A tryptophan on a helix is the most distinctive residue of this site, which also holds two methionines and two glutamates. The target is a carrier domain-containing protein from Eubacteriales Family XIII. Incertae Sedis, possibly just one domain of it.

Target sequence: MTHEEVFQYLLKTVHNCMPDLDVSRFDRDTRFVDTNIDSMGFMLILSKIEGNTGVHVPETEWPGIQTFGEAADAIARHMES

Starting minibinder, 73 residues: SEEGELEFELTEEEIEEFKELYLELREYLRGDDNNEEEFRELVRKFYEIMKSFKIDDREDFFAAIIEILRRLQ

Here is the predicted structure of the unmutated complex.
């Protein structure tokens, strides 16, 4: 998947995990802390992606992931490995 | 007490509960038996345990996860 395809997949996953959250205005620069997605929500989203795709983003990388674009890029990089 | 006195330490019992729940969540998401209601209940349990352990900000949450994984090795 391209990084853009991963970003769209991430938004879809977020919506599926949190149906009341409107992701239609999120872009790559949207910060998680500026949304209703708390740290547990962040963990659950990455865990769901791992369950669906087999891609694991190491937990030590999580503190450095602040935006949806950064999360998508991290996922995409680990798909390419 | 939140003003720099947070030690980010969990008791051994808290670590084990958190570890078991974290591993259960990952295993559940990897499995073929994806019941949405069971998933939501597991998420709710995890959130309640986080609150009871006073892990309520992003930095503390990630530090707890990383520390637990470090101890597993």
């Amino acid at each position: 998947m391209t990084h853009e395809e991963v970003f769209q997949y991430l938004l879809k996953t977020v919506h599926n995990c949190m149906p009341d959250l409107d992701v239609s205005r999120f872009d790559r620069d949207t910060r998680f802390v500026d949304t209703n997605i708390d740290s547990m929500g962040f963990m659950l989203i990455l865990s769901k992606i791992e369950g669906n795709t087999g891609v694991h983003v190491p937990e030590t990388e999580w503190p450095g992931i602040q935006t949806f674009g950064e999360a998508a890029d991290a996922i995409a990089r680990h798909m390419e490995s | 007490s939140e003003e720099g006195e947070l030690e980010f330490e969990l008791t051994e019992e808290e670590i084990e509960e958190f570890k078991e729940l974290y591993l259960e969540l990952r295993e559940y998401l990897r499995g073929d038996d994806n019941n949405e209601e069971e998933f939501r209940e597991l998420v709710r349990k995890f959130y309640e345990i986080m609150k009871s352990f006073k892990i309520d900000d992003r930095e503390d949450f990630f530090a707890a996860i990383i520390e637990i994984l470090r101890r597993l090795q």

All structures and binding effects here are computed, not measured. Each round changes the baseline, meaning the best binder so far.

Binder Arg26, on helix 1, forms salt bridges with target Glu50 and Glu59. Would ordering p.Arg26Leu give me a better binder?

Prediction: No, an equivalent one, so the baseline stays. Leucine finds no steady partner. The lost bridges may be worth little, as is common for charge pairs exposed to water.

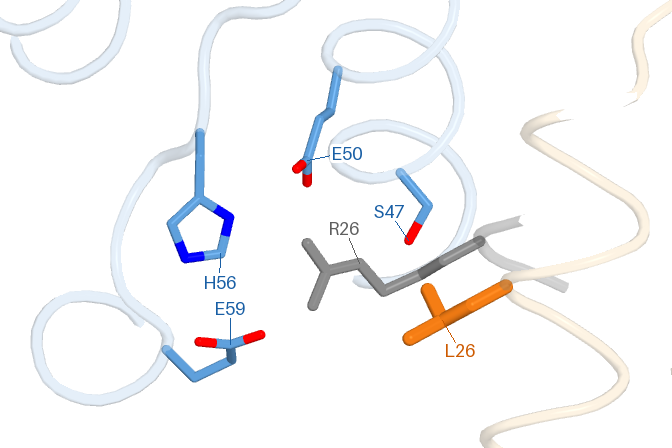
The p.Arg26Leu change, with the old side chain gray, the new one orange, and target Ser47, Glu50, His56 and Glu59 blue. Throughout, dashed lines are the polar contacts of just the one model drawn; the text follows the consensus of the predictions, so the two can differ.

Binder Phe62, on helix 3, nestles against target Ser39, Phe42, Trp62 and Pro63. Does binding survive p.Phe62Tyr intact?

Prediction: No, it is expected to weaken, and phenylalanine stays. The variant cannot be placed reliably, but this largely nonpolar patch probably offers the added hydroxyl little compensation for leaving water.

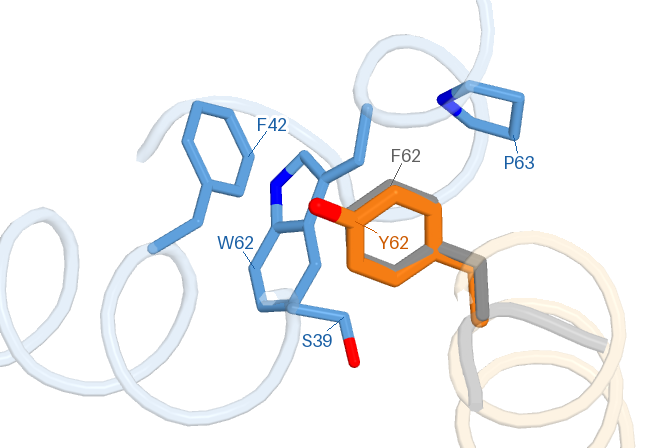
The p.Phe62Tyr change beside target Ser39, Phe42, Trp62 and Pro63.

The neighboring binder residue, Phe61, touches target Ser39, Met40 and Met43. I would appreciate your view: does p.Phe61Tyr make the binder stick better?

Prediction: No, modelled binding worsens, and the change is dropped. No dependable structure emerges. The methionines may prefer a side chain without a polar tip.

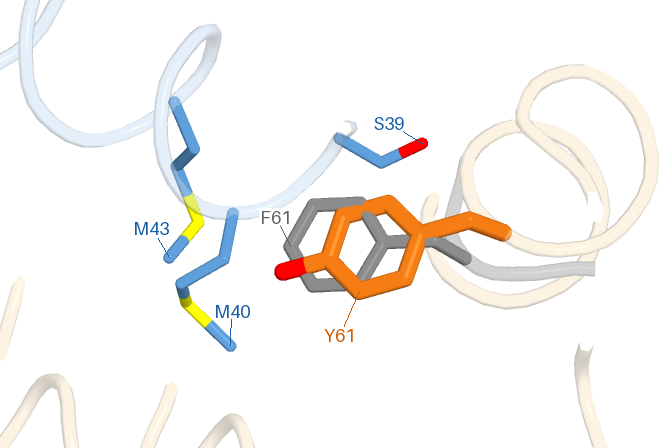
The p.Phe61Tyr change beside target Ser39, Met40 and Met43.

Binder Leu29, on helix 1, rests against target Ser47. How does the p.Leu29Asn variant bind compared with the baseline?

Prediction: More tightly in the model, so it becomes the baseline. Asparagine touches target Ser47 and Lys48, hydrogen bonding to the serine's backbone and to the lysine, while binder Arg30 reaches target Glu50. An amide seems to suit this polar spot better than a hydrocarbon.

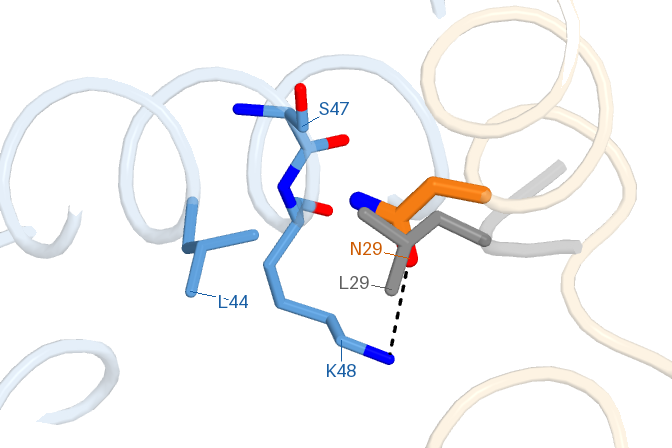
The p.Leu29Asn change beside target Leu44, Ser47 and Lys48.

Binder Phe61 still lies against target Ser39, Met40 and Met43. Would p.Phe61His give me a better binder?

Prediction: No, a far worse one, which is discarded. Its placement is uncertain. Histidine is smaller and more polar than phenylalanine, so this result, like the tyrosine one, suggests a need for nonpolar packing.

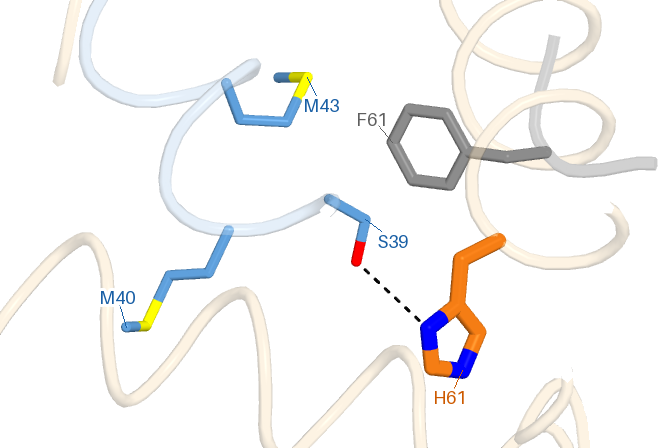
The p.Phe61His change beside target Ser39, Met40 and Met43.

Binder Arg26 now touches target His56 and pairs with target Glu59, which binder Ile65 on helix 3 also contacts. Does binding survive p.Arg26Tyr/p.Ile65Leu intact?

Prediction: No, computed binding weakens, and the baseline stands. There is no trustworthy structure to inspect. Either the bulky ring or leucine's different branching could fit poorly.

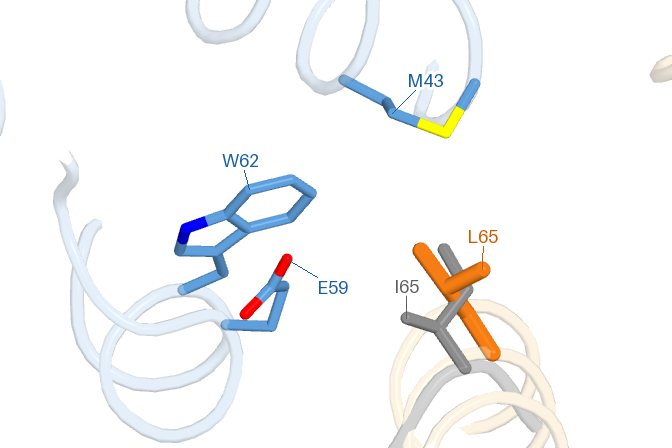
The p.Ile65Leu change beside target Met43, Glu59 and Trp62.

Binder Phe46, on helix 2, covers target Met40 and Met43. In your view, does p.Phe46Asp make the binder stick better?

Prediction: No, it makes modelled binding far worse and is rejected. No reliable arrangement is found. A short carboxylate probably sacrifices packing while pressing a charge against the methionines.

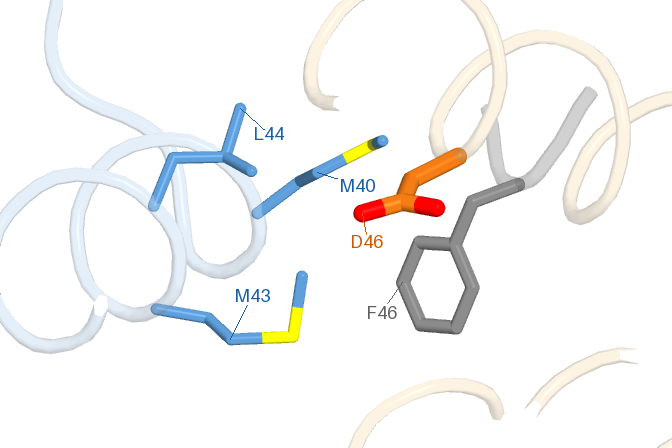
The p.Phe46Asp variant laid onto the earlier pose, with target Met40, Met43 and Leu44.

Binder Leu25 on helix 1 touches target Leu44, binder Asn29 bonds to target Ser47 and Lys48, and binder Phe46 meets both methionines. How does p.Leu25Gln/p.Asn29Glu/p.Phe46Glu compare with the baseline?

Prediction: It is expected to bind more weakly and is set aside. Its contacts are uncertain. Making two hydrophobic positions polar is a plausible cause, but so is losing the asparagine.

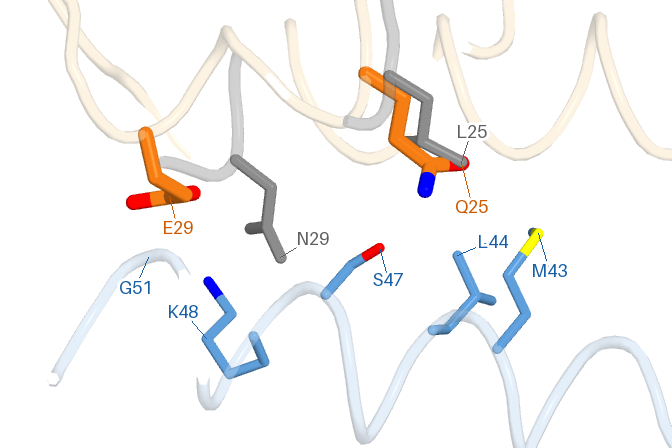
The p.Asn29Glu/p.Leu25Gln changes laid onto the earlier pose, with target Met43, Leu44, Ser47, Lys48 and Gly51.

Binder Asp33 sits in a loop with no lasting target contact. Would ordering p.Asp33Ser give me a better binder?

Prediction: No, an equivalent one, and aspartate stays. Serine also lacks a partner, which may explain the tolerance. Binder Phe39 picks up target Leu44 without evident benefit.

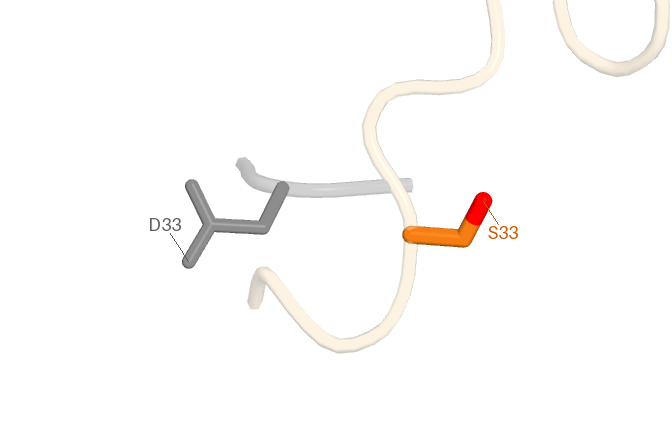
The p.Asp33Ser change, with the old binder laid onto the new pose and no target residue nearby.

Binder Tyr47, on helix 2, leans on target Met40. Does binding survive p.Tyr47Arg intact?

Prediction: Yes, and computed binding improves, giving a new baseline. Arginine keeps the methionine contact and adds a salt bridge to target Asp38, while binder Phe39 meets target Leu44. A long nonpolar stem with a charged tip likely serves both neighbors.

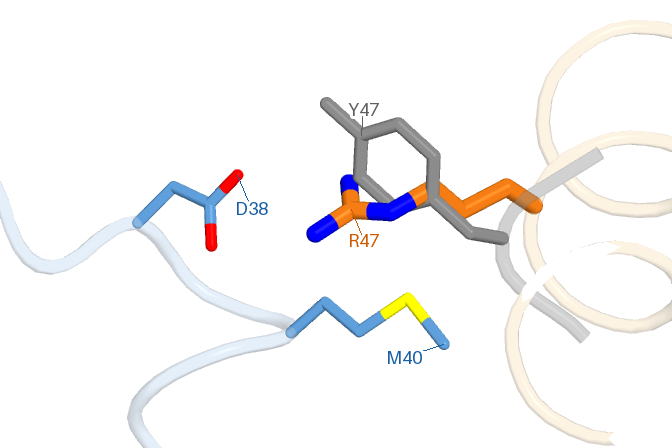
The p.Tyr47Arg change beside target Asp38 and Met40.

Binder Asp56 is another loop residue without a steady target partner. Would you say p.Asp56Lys makes the binder stick better?

Prediction: No, modelled binding worsens, so aspartate remains. Lysine makes no lasting contact either, and binder Arg30 loses target Glu50. The local contacts do not explain the decline.

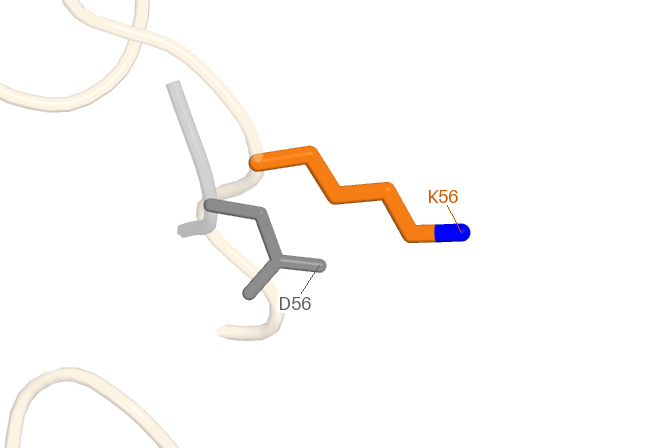
The p.Asp56Lys change, with no target residue close enough to draw.

On helix 3, binder Ile66 touches target Glu59, Thr60 and Pro63, and binder Leu69 touches the same glutamate. How does p.Ile66Ala/p.Leu69Arg bind relative to the baseline?

Prediction: More tightly in the model, and both changes carry forward. The binder shifts, and its Arg69 forms salt bridges with target Glu50 and Glu59, hydrogen bonds to target His56 and touches target Trp62. Alanine retains only target Glu59. Binder Tyr22 loses target Met43 and Glu59, while binder Leu25 gains that methionine. Matching the acidic patch probably helps, though this round cannot separate the changes.

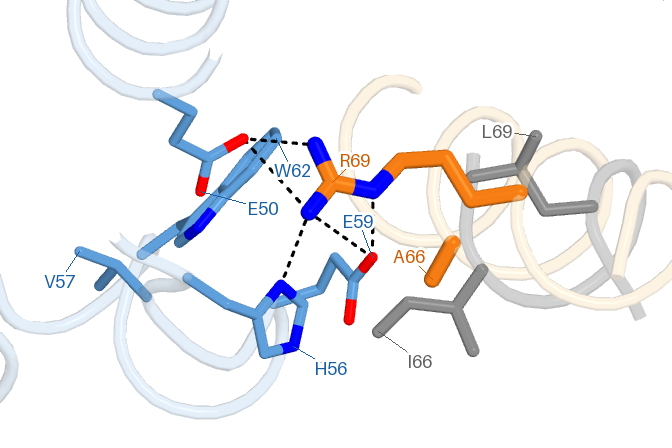
The p.Ile66Ala/p.Leu69Arg changes, old binder laid onto the new pose, with target Glu50, His56, Val57, Glu59 and Trp62.

Binder Leu42 on helix 2 only grazes target Leu44, while binder Phe62 sits against target Ser39, Phe42, Trp62 and Pro63. Would p.Leu42Gln/p.Phe62Trp give me a better binder?

Prediction: No, a far worse one, and neither change is kept. The complex cannot be modelled with confidence. Tryptophan, like tyrosine, may overfill the patch, although glutamine could also disturb the binder's own packing.

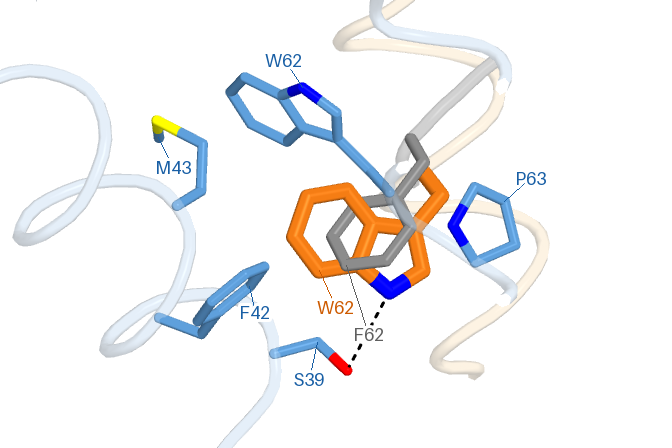
The p.Phe62Trp change beside target Ser39, Phe42, Met43, Trp62 and Pro63.

On helix 2, binder Phe46 now contacts target Met40, Met43 and Leu44, and binder Met50 contacts target Met40. Does binding survive p.Phe46Leu/p.Met50Lys intact?

Prediction: Yes, and it is expected to improve, so this becomes the baseline. Both new side chains touch only target Met40. Binder Tyr22 regains target Met43, and binder Leu25 reaches target Ser47, although binder Asn29 loses its bond to that serine's backbone. The smaller, still hydrophobic leucine may let helix 1 settle differently, but lysine could contribute too.

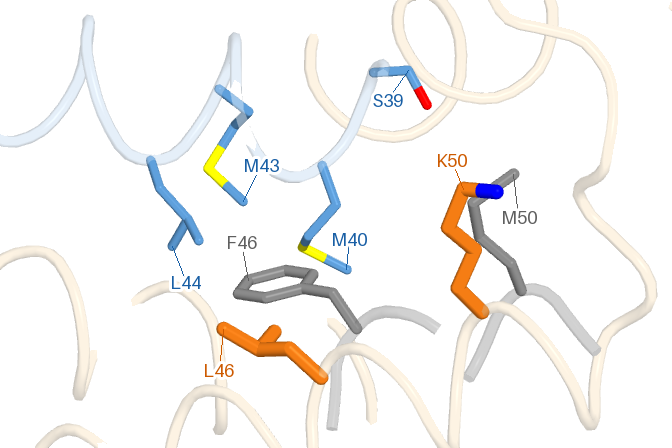
The p.Phe46Leu/p.Met50Lys changes beside target Ser39, Met40, Met43 and Leu44.

Binder Arg69 engages target Glu50, His56, Glu59 and Trp62. I would value your opinion: does p.Arg69Leu make the binder stick better?

Prediction: No, computed binding is far worse, and arginine stays. Leucine merely touches target Glu59, and binder Arg58 loses hydrogen bonds to the backbone of target Trp62 and Pro63. This lone reversal isolates the arginine's value, which likely comes from its salt bridges and hydrogen bonding.

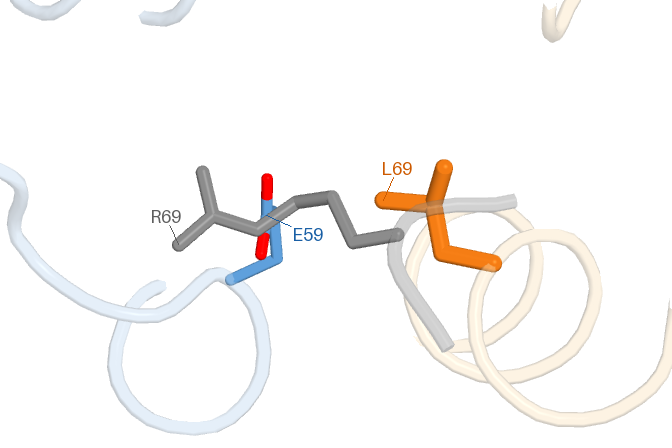
The p.Arg69Leu change, old binder laid onto the new pose, with target Glu59.

Binder Leu46 touches target Met40, and binder Ile65 now lies against target Met43 and Trp62. How does p.Leu46Phe/p.Ile65Phe compare with the baseline?

Prediction: It binds more weakly in the model and is dropped. Binder Phe46 adds target Met43 and Leu44, and binder Phe65 keeps isoleucine's partners, but binder Tyr22 and Leu25 both lose target Met43. One or both rings may crowd helix 1 away from that methionine.

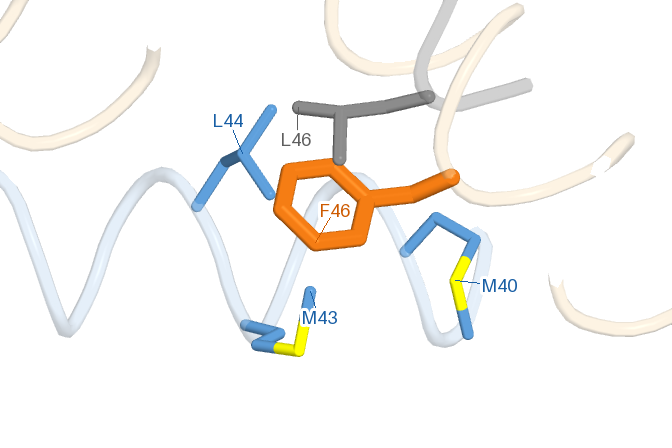
The p.Leu46Phe change beside target Met40, Met43 and Leu44.

Binder loop residues Asp32 and Asn35, like Ala64 on its third helix, have no steady hold on the target. Would ordering p.Asp32Gly/p.Asn35Asp/p.Ala64Leu give me a better binder?

Prediction: Yes, a better one, and all three carry forward. None makes a lasting target contact. Binder Asn29 recovers its hydrogen bonds to target Lys48 and the Ser47 backbone, while binder Arg58 and Arg69 lose target Trp62. The benefit seems indirect, perhaps through loop shape or internal packing, and cannot be assigned to one change.

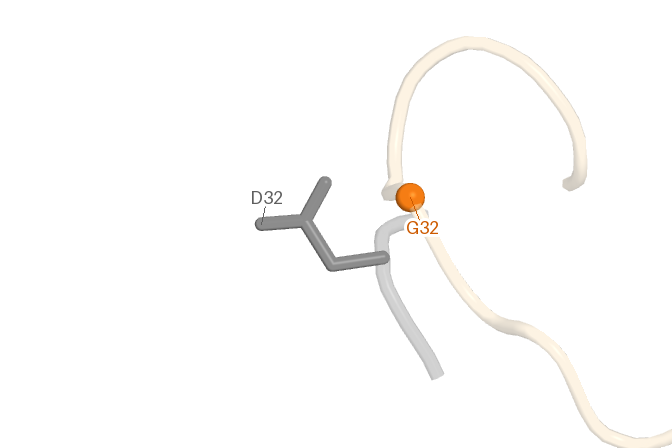
The p.Asp32Gly change, with no target residue close enough to draw.

Binder Phe61 touches target Ser39, Met40 and Met43; binder Ile65 touches target Met43 and Trp62; and binder Arg69 engages target Glu50, His56, Val57 and Glu59. Does binding survive p.Phe61Met/p.Ile65Leu/p.Arg69Ser intact?

Prediction: No, it is expected to weaken greatly, and the baseline holds. Methionine and leucine keep their predecessors' partners, but serine reaches only target Glu59, with a hydrogen bond. Binder Arg47 also loses its bridge to target Asp38. Removing binder Arg69 is the likeliest cause, given the earlier reversal, though the other changes may add to it.

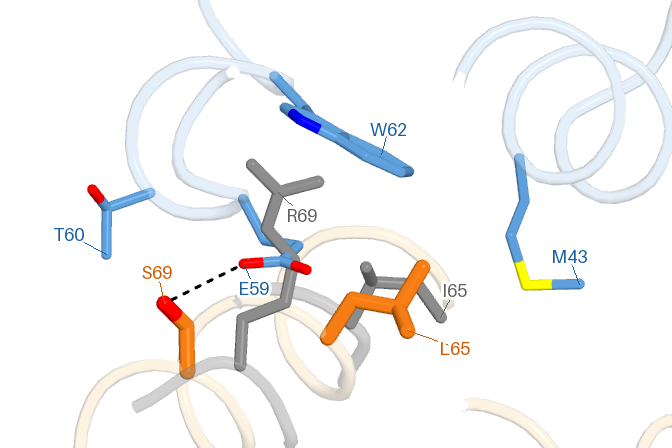
The p.Arg69Ser/p.Ile65Leu changes, old binder laid onto the new pose, with target Met43, Glu59, Thr60 and Trp62.

Which design comes out best? It is the baseline completed by p.Asp32Gly/p.Asn35Asp/p.Ala64Leu, which also carries p.Leu29Asn/p.Phe46Leu/p.Tyr47Arg/p.Met50Lys/p.Ile66Ala/p.Leu69Arg. It is predicted to bind far better than the start, with a confidently modelled interface.

Final sequence: SEEGELEFELTEEEIEEFKELYLELREYNRGGDNDEEEFRELVRKLREIKKSFKIDDREDFFALIAEIRRRLQ

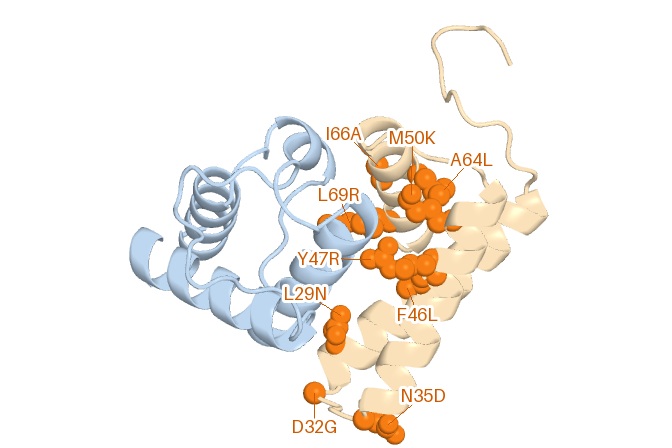
The final complex, with the target pale blue, the binder pale orange and side chains that differ from the start as orange spheres.

What does this target want from a binder? The predictions favor a hydrophobic center, with binder Phe61 on target Met40 and Met43, and binder Phe62 against target Phe42, Trp62 and Pro63. Medium-sized nonpolar side chains at binder positions 25, 46 and 65 complete that surface.

Around it, they favor matched polar groups: binder Arg69 at target Glu50 and Glu59, binder Arg47 at target Asp38, and binder Asn29 at target Ser47 and Lys48.

On the binder, they argue against polar rings at 61, larger rings at 62, acids at 46, phenylalanines at 46 and 65 together, and giving up Arg69. Positions outside the interface also deserve care, since changes there can move predicted binding either way.